The target was an excisionase from Nostocales, with the sequence: MDVKGKEVFMSFTFCNKHVLAQRLGYSPHTLKAIRQRGDWLEGIHYIRPNGNSRVIRYNLDLCLNWFANQNNPNAHHKEIERYLMSLEGEKRRKSR

The starting binder was a 120-residue nanobody (VHH), with the sequence: QVQLQESGGGLVQPGGSLRLSCAASGFTSSVKLMSWVRQAPGEGREWVSSIYIRSGSTYYADSVKGRFTIARDNVKNTLYLLMDSLKSDDTAVYYCARLDLIGGRVTLSWGQGTQVTVSS

Co-folded model of the target and the binder:
């Protein structure tokens, strides 16, 4: 195991719309607009637990990274791939 | 379920070109993102390029921008990576990856890889 229980491949936190909106300086309505125009992908930047369309949980770390890198979208996409690789590492540890 | 198979790798001289292909089996309506990732001997995996399926938007690592092109043929369900102006630093095993979203569940699939060797 890399880093003794520290998730070298995991350091992503999910939050509700109010926490994310506060961190970004947006309204919750703005978060919806960002999702609807395709800047954020379901399964990456946010999830709908159990397929419930009323409940949305945001990947705080990826959304903050997106915000910081709007003028450098390739940097944000590199972080998306780091997140995806962390999911593979977590899956491998769980299967043991 | 989803199986990915890369091909098109080989030995090429610096400045040369290659086209990698990634053929996928299985149902494709759930796919959100496809990527190329490479791994050189003794190193970690390095993201190369991605294409978002809905928008068609493409993104490239700085190390390959301007030299590589990602493309997808939706009819054949095949992902391509066109590599031009190859350098020795591009030597690696190249993997394709595919992200699917079904009912809020994310599934990430990887291929077996294809070797690209750039040497003079």

Residues are numbered sequentially along each chain, without an antibody numbering scheme. All structures and effects on binding were computed rather than measured.

The site on the target combined a helix, bearing His77, Glu81, Leu84 and Met85, with a loop that included Leu41, Glu42, Gly43 and Ile44. In the starting model, binder Leu33 in CDR1, Tyr52 and Tyr59 in CDR2, and Trp47 in the framework gathered around target His77, while binder Ser35 and Ser50 formed hydrogen bonds to target Glu81. The binder's CDR3 spanned loop and helix with the aliphatic side chains of Leu99, Leu101, Val106 and Leu108. Each step applied an edit to the reference, the best design up to that point, and was judged against it.

Step 1 made the CDR3 edit R105E, and predicted binding was worse than that of the reference. Binder Arg105 had no consistent partner on the target, and the glutamate variant could not be placed reliably. The contacts therefore did not explain the loss, and arginine was retained.

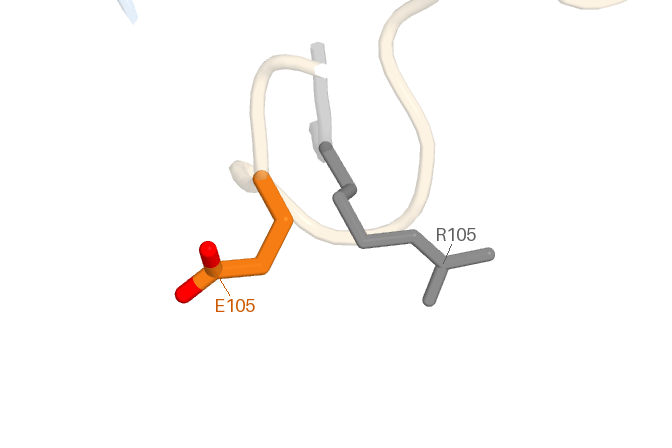
R105E, with no target residue near enough to draw; in the close-ups, the old side chain is gray, the new one orange and target residues blue. Throughout, dashed lines are the polar contacts of just the one model drawn; the text follows the consensus of the predictions, so the two can differ.

In step 2, the binder with V106Y in CDR3 was expected to bind less avidly than the reference. Binder Val106 had rested against target Gly43, whereas the tyrosine variant had no dependable binding geometry. Glycine lets a neighbor approach the backbone closely, and a large ring may not have fitted so near the loop. Valine stayed.

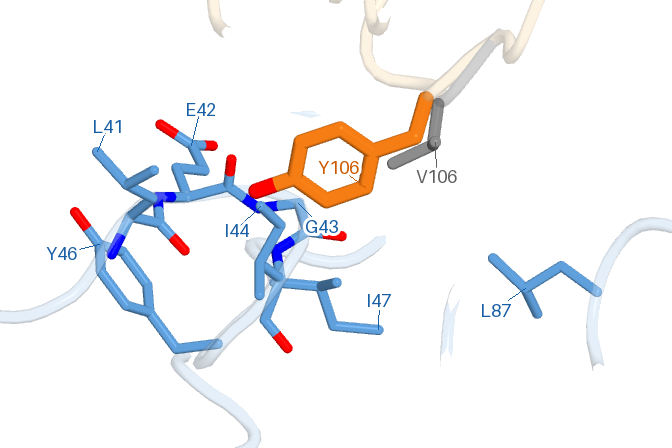
V106Y laid onto the earlier design's pose, with target residues including Glu42, Gly43, Ile44 and Leu87.

In step 3, the binder bearing L33I in CDR1 underperformed the reference in the prediction. Binder Leu33 had lain against target His77; with isoleucine, the arrangement of the complex became uncertain. The two side chains are isomers, so the loss suggested a problem of shape, perhaps from isoleucine branching closer to the backbone. The edit was dropped.

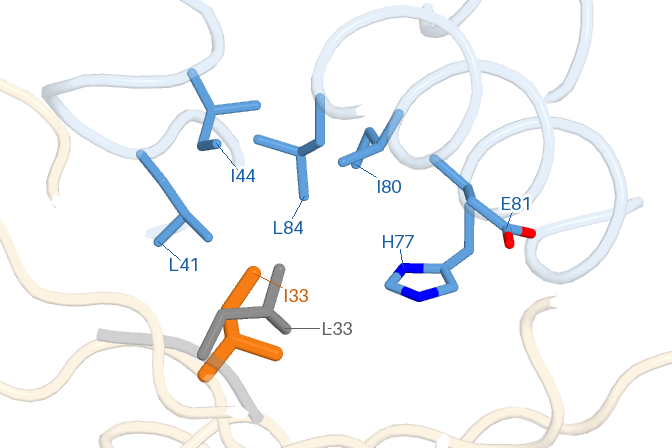
L33I, with target residues including Leu41, Ile44, His77 and Ile80.

With G103Y in step 4, the modelled binder appeared to hold the target about as tightly as before. This CDR3 position only grazed target Gly51, whether it carried glycine or tyrosine. The added ring apparently found little surface to cover, and the reference was unchanged.

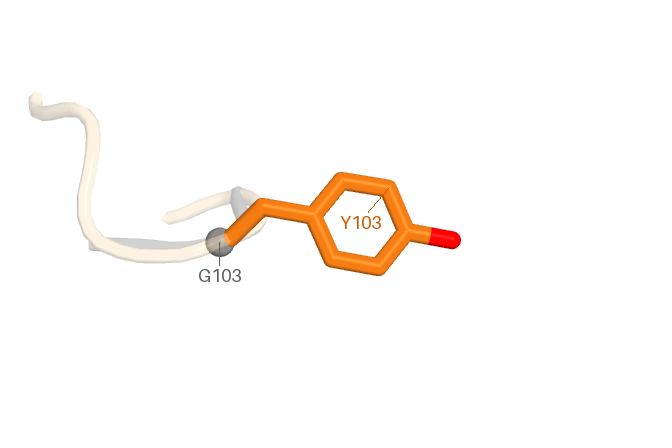
G103Y, with no target residue near enough to draw.

The effect of L99V in step 5 was to boost predicted binding. Leu99 in the binder's CDR3 had touched target Ile44 and Leu84, and valine kept only the contact with Leu84. However, the binder shifted on the target, and its Val106 gained a contact with target Leu87. The shorter hydrophobic side chain may have allowed CDR3 to settle more favorably against the helix. This variant became the reference.

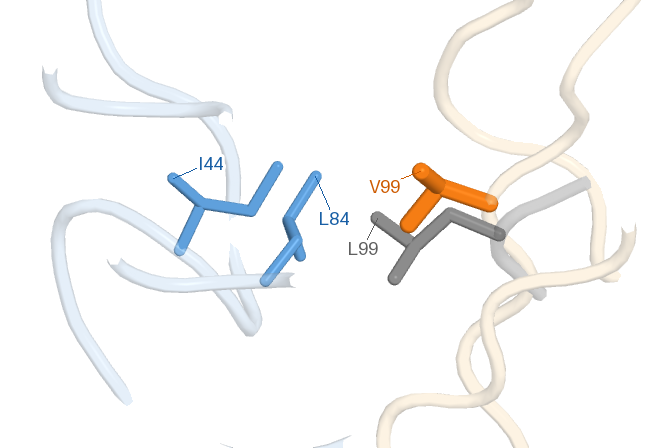
L99V, with target Ile44 and Leu84.

For Y52F in step 6, computed binding was far worse than that of the reference. Tyr52 in the binder's CDR2 had sat against target Leu41 and His77, and no reliable placement emerged with phenylalanine. Because the edit removed only the hydroxyl group, that group probably mattered, perhaps through a hydrogen bond like the one Tyr52 made to target His77 in the starting model. Tyrosine was kept.

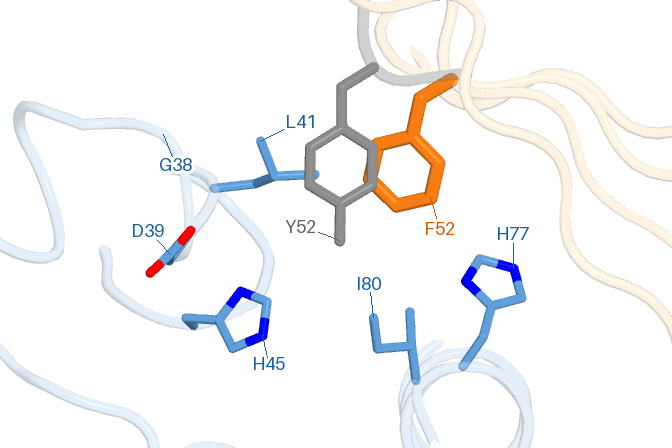
Y52F, with target residues including Asp39, Leu41, His45 and His77.

In step 7, the binder with L101S in CDR3 was expected to bind about as avidly as the reference. Serine touched target Glu42 as leucine had. Elsewhere, binder Arg45 regained contact with target Met85, and binder Val99 reached target Ile44, without a net advantage. A large hydrophobic side chain thus seemed dispensable at position 101, but the edit was not carried forward.

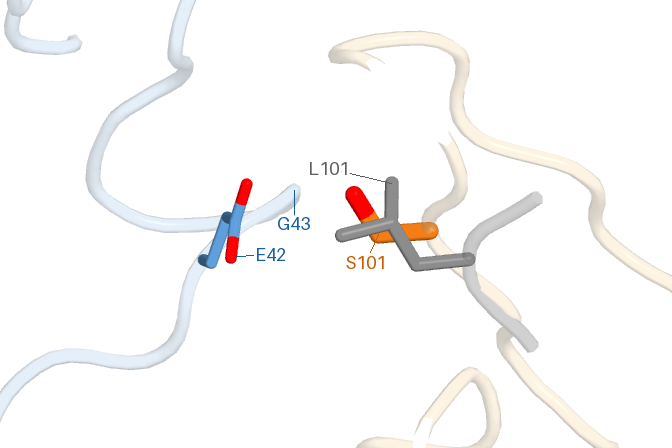
L101S, with target Glu42 and Gly43.

The binder bearing Y59N in step 8 fell far below the reference in predicted binding. Tyr59 in the binder's CDR2 had covered target Pro73 and His77, while the asparagine variant could not be positioned with confidence. An aromatic ring offers a broad face to proline and histidine, which a short polar amide probably could not replace. The edit was set aside.

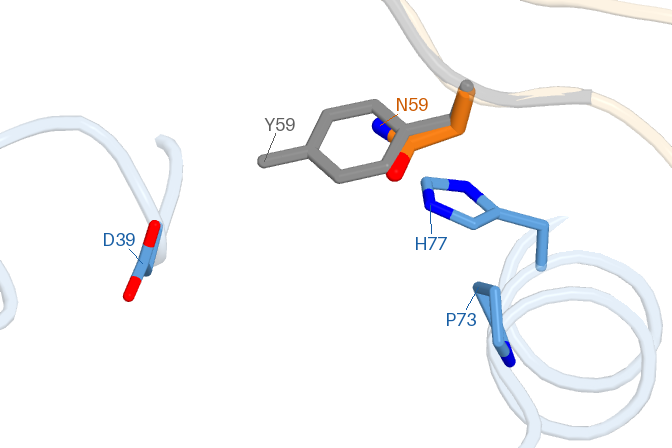
Y59N laid onto the earlier design's pose, with target Asp39, Pro73 and His77.

With L101H in step 9, the modelled binder appeared to hold the target much less tightly. Binder Leu101 had contacted target Glu42, but histidine left the geometry of the complex unresolved. Since serine had been tolerated, polarity alone was an unlikely cause; the rigid imidazole ring may have fitted poorly beside the loop. Leucine remained.

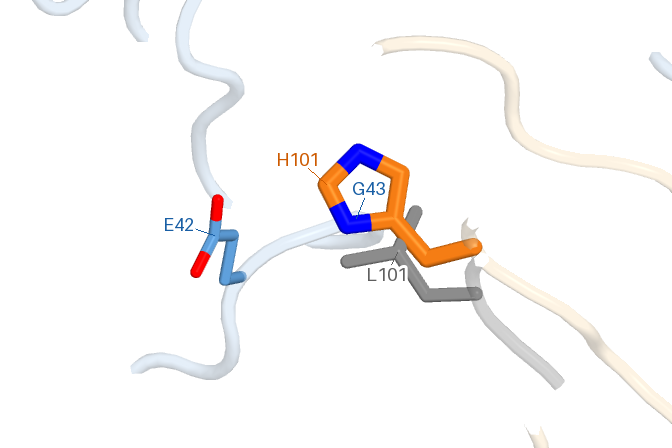
L101H, with target Glu42 and Gly43.

In step 10, L33M strengthened predicted binding. By then, binder Leu33 lay against target Leu41, and methionine preserved that contact. The visible gain was in CDR2, where binder Arg54 formed a hydrogen bond to the backbone of target Gln36. Unlike the isoleucine tried earlier, methionine is unbranched and flexible, and it may have maintained the hydrophobic packing while letting the neighboring loop approach. The new reference carried L99V and L33M.

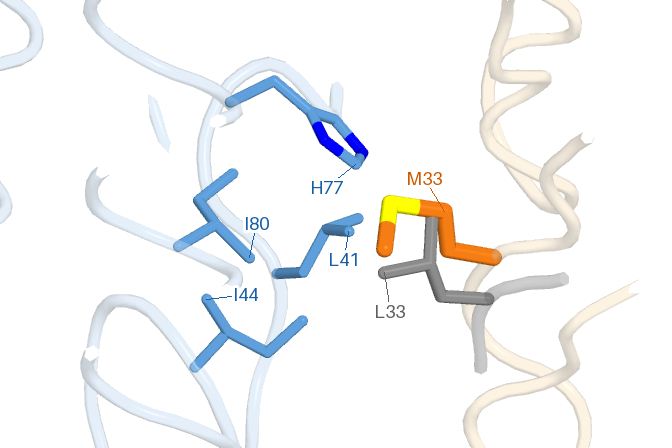
L33M, with target Leu41, Ile44, His77 and Ile80.

Step 11 applied Y52F to this reference, and computed binding was again far worse. Binder Tyr52 had been in contact with target Leu41, and the phenylalanine variant once more lacked a well-defined position. The same result in two backgrounds supported the inference that the ring alone was insufficient, and tyrosine stayed.

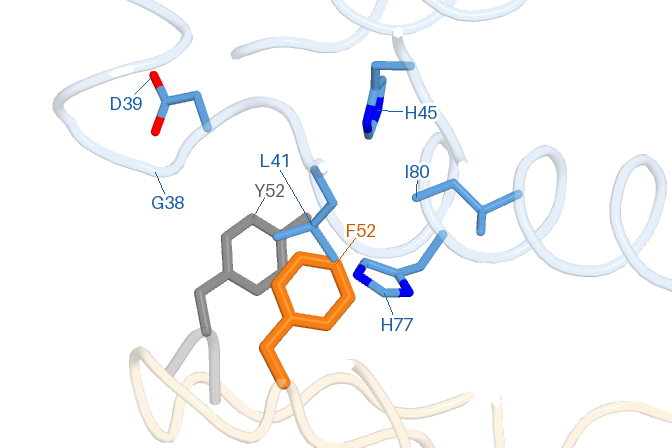
Y52F, with target residues including Gly38, Leu41, His77 and Ile80.

In step 12, the binder with L101N was expected to bind much less avidly than the reference. Asparagine kept leucine's contacts with target Glu42 and Gly43 and added a hydrogen bond to Glu42. Binder Met33 also reached target Ile44, and binder Trp47 reached target Glu81. These gains did not explain the outcome, although a new hydrogen bond need not repay the cost of stripping water from its partners. The edit was discarded.

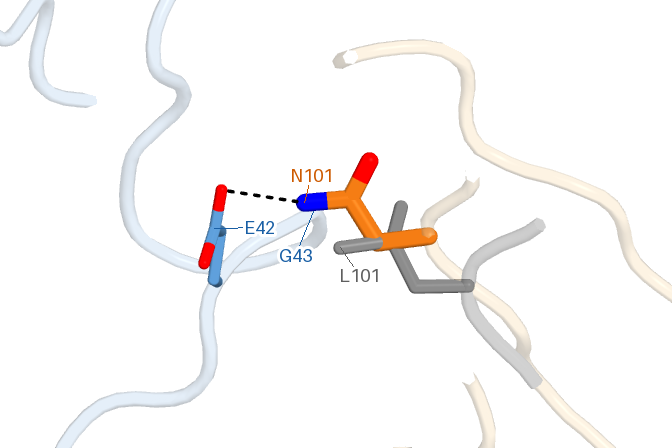
L101N, with target Glu42 and Gly43.

In step 13, the binder bearing R105E outperformed the reference in the prediction. Binder Arg105 now lay near target Lys91, placing two positive charges together. Glutamate instead rested against the lysine and formed a salt bridge with it, while binder Val106 gained a backbone hydrogen bond to the same residue.

The identical edit had been unfavorable in step 1, when position 105 had no steady partner. The intervening edits had probably brought it within reach of the lysine, where reversing the charge could turn repulsion into attraction. R105E joined L99V and L33M in the reference.

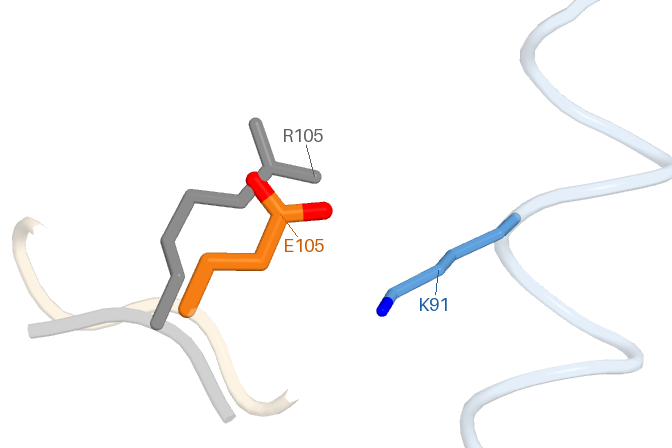
R105E, with target Lys91.

With V106F in step 14, the modelled binder appeared to hold the target far less tightly. Binder Val106 had touched target Gly43 and Leu87 while its backbone bonded to target Lys91; phenylalanine gave no trustworthy arrangement. Together with the tyrosine result, this suggested that the position had too little room for an aromatic ring. Valine was retained.

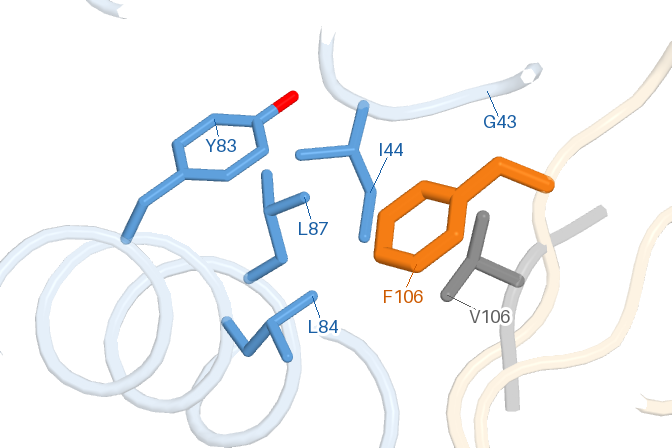
V106F, with target residues including Gly43, Ile44, Tyr83 and Leu87.

Step 15 returned to L101N, which sharply reduced predicted binding. Like leucine, asparagine touched target Glu42 and Gly43, this time without the hydrogen bond. The contacts again offered no explanation, nor did they show why serine had been tolerated earlier. The reference stood.

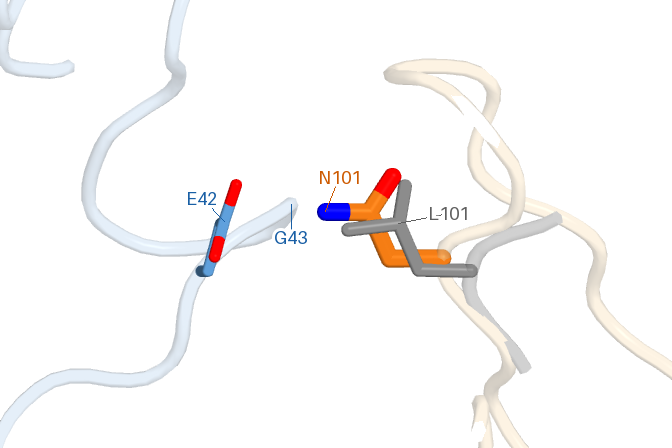
L101N, beside target Glu42 and Gly43.

For the CDR3 edit L108M in step 16, computed binding was far worse than that of the reference. Both side chains contacted target Leu84, but the surrounding interface changed. Binder Trp47 left target Pro73 for Lys78 and Glu81, and binder Tyr60 gained a backbone hydrogen bond to target Asn74. Meanwhile, binder Val99 lost target Leu84, and binder Leu101 lost target Gly43. Leucine's branched shape may have supported CDR3 packing that the new framework contacts could not replace. The edit was not kept.

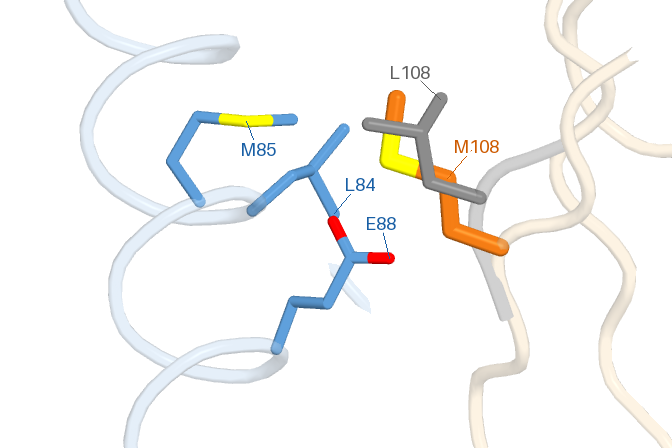
L108M, with target Leu84, Met85 and Glu88.

In step 17, the binder with T107R in CDR3 was expected to bind about as avidly as the reference. Binder Thr107 had only brushed target Lys91, and arginine brought a like charge near it. The long side chain may have been free enough in solvent to limit the repulsion. With no advantage predicted, threonine stayed.

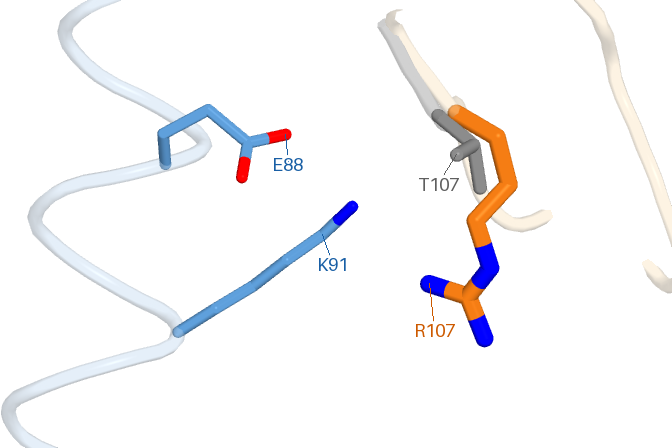
T107R, with target Glu88 and Lys91.

The best design of the series combined L33M, L99V and R105E. It ranked far above the start in predicted binding, and its interface was modelled with confidence. Its sequence was: QVQLQESGGGLVQPGGSLRLSCAASGFTSSVKMMSWVRQAPGEGREWVSSIYIRSGSTYYADSVKGRFTIARDNVKNTLYLLMDSLKSDDTAVYYCARVDLIGGEVTLSWGQGTQVTVSS

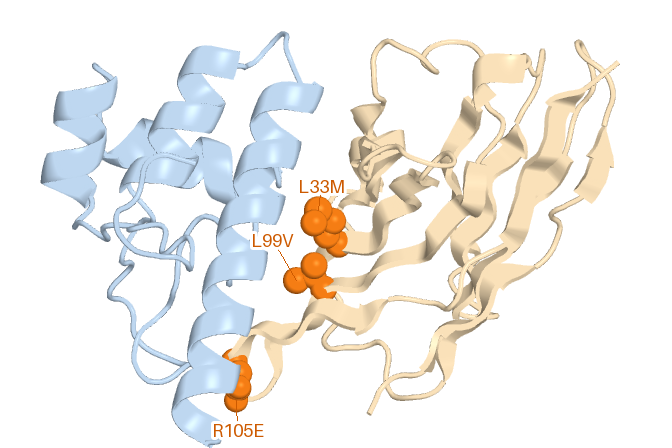
The whole final complex, with the target in pale blue, the binder in pale orange and the side chains changed by L33M, L99V and R105E as orange spheres.

The predictions favored a binder that met this target's loop and helix with closely fitted aliphatic side chains. In CDR3, these were Val99 against target Ile44 and Leu84, Val106 against target Gly43 and Leu87, and Leu108 against target Leu84. Binder Leu101 covered target Glu42 and Gly43, although serine served about as well in the background where it was tried. Around target Leu41 and His77, the preferred binder residues were a flexible methionine at 33, a tyrosine complete with its hydroxyl at 52, and the broad ring of tyrosine at 59, with framework Trp47 also lying on the helix.

Polar contacts flanked this core. Binder Arg54, which was never varied, bonded to the backbone of target Arg35 and Gln36, and glutamate was favored at binder position 105 once it lay near target Lys91. The predictions disfavored aromatic rings at binder position 106, histidine or asparagine at 101, and asparagine at 59. They also warned against treating similar side chains as interchangeable, since isoleucine at 33, phenylalanine at 52 and methionine at 108 all weakened computed binding.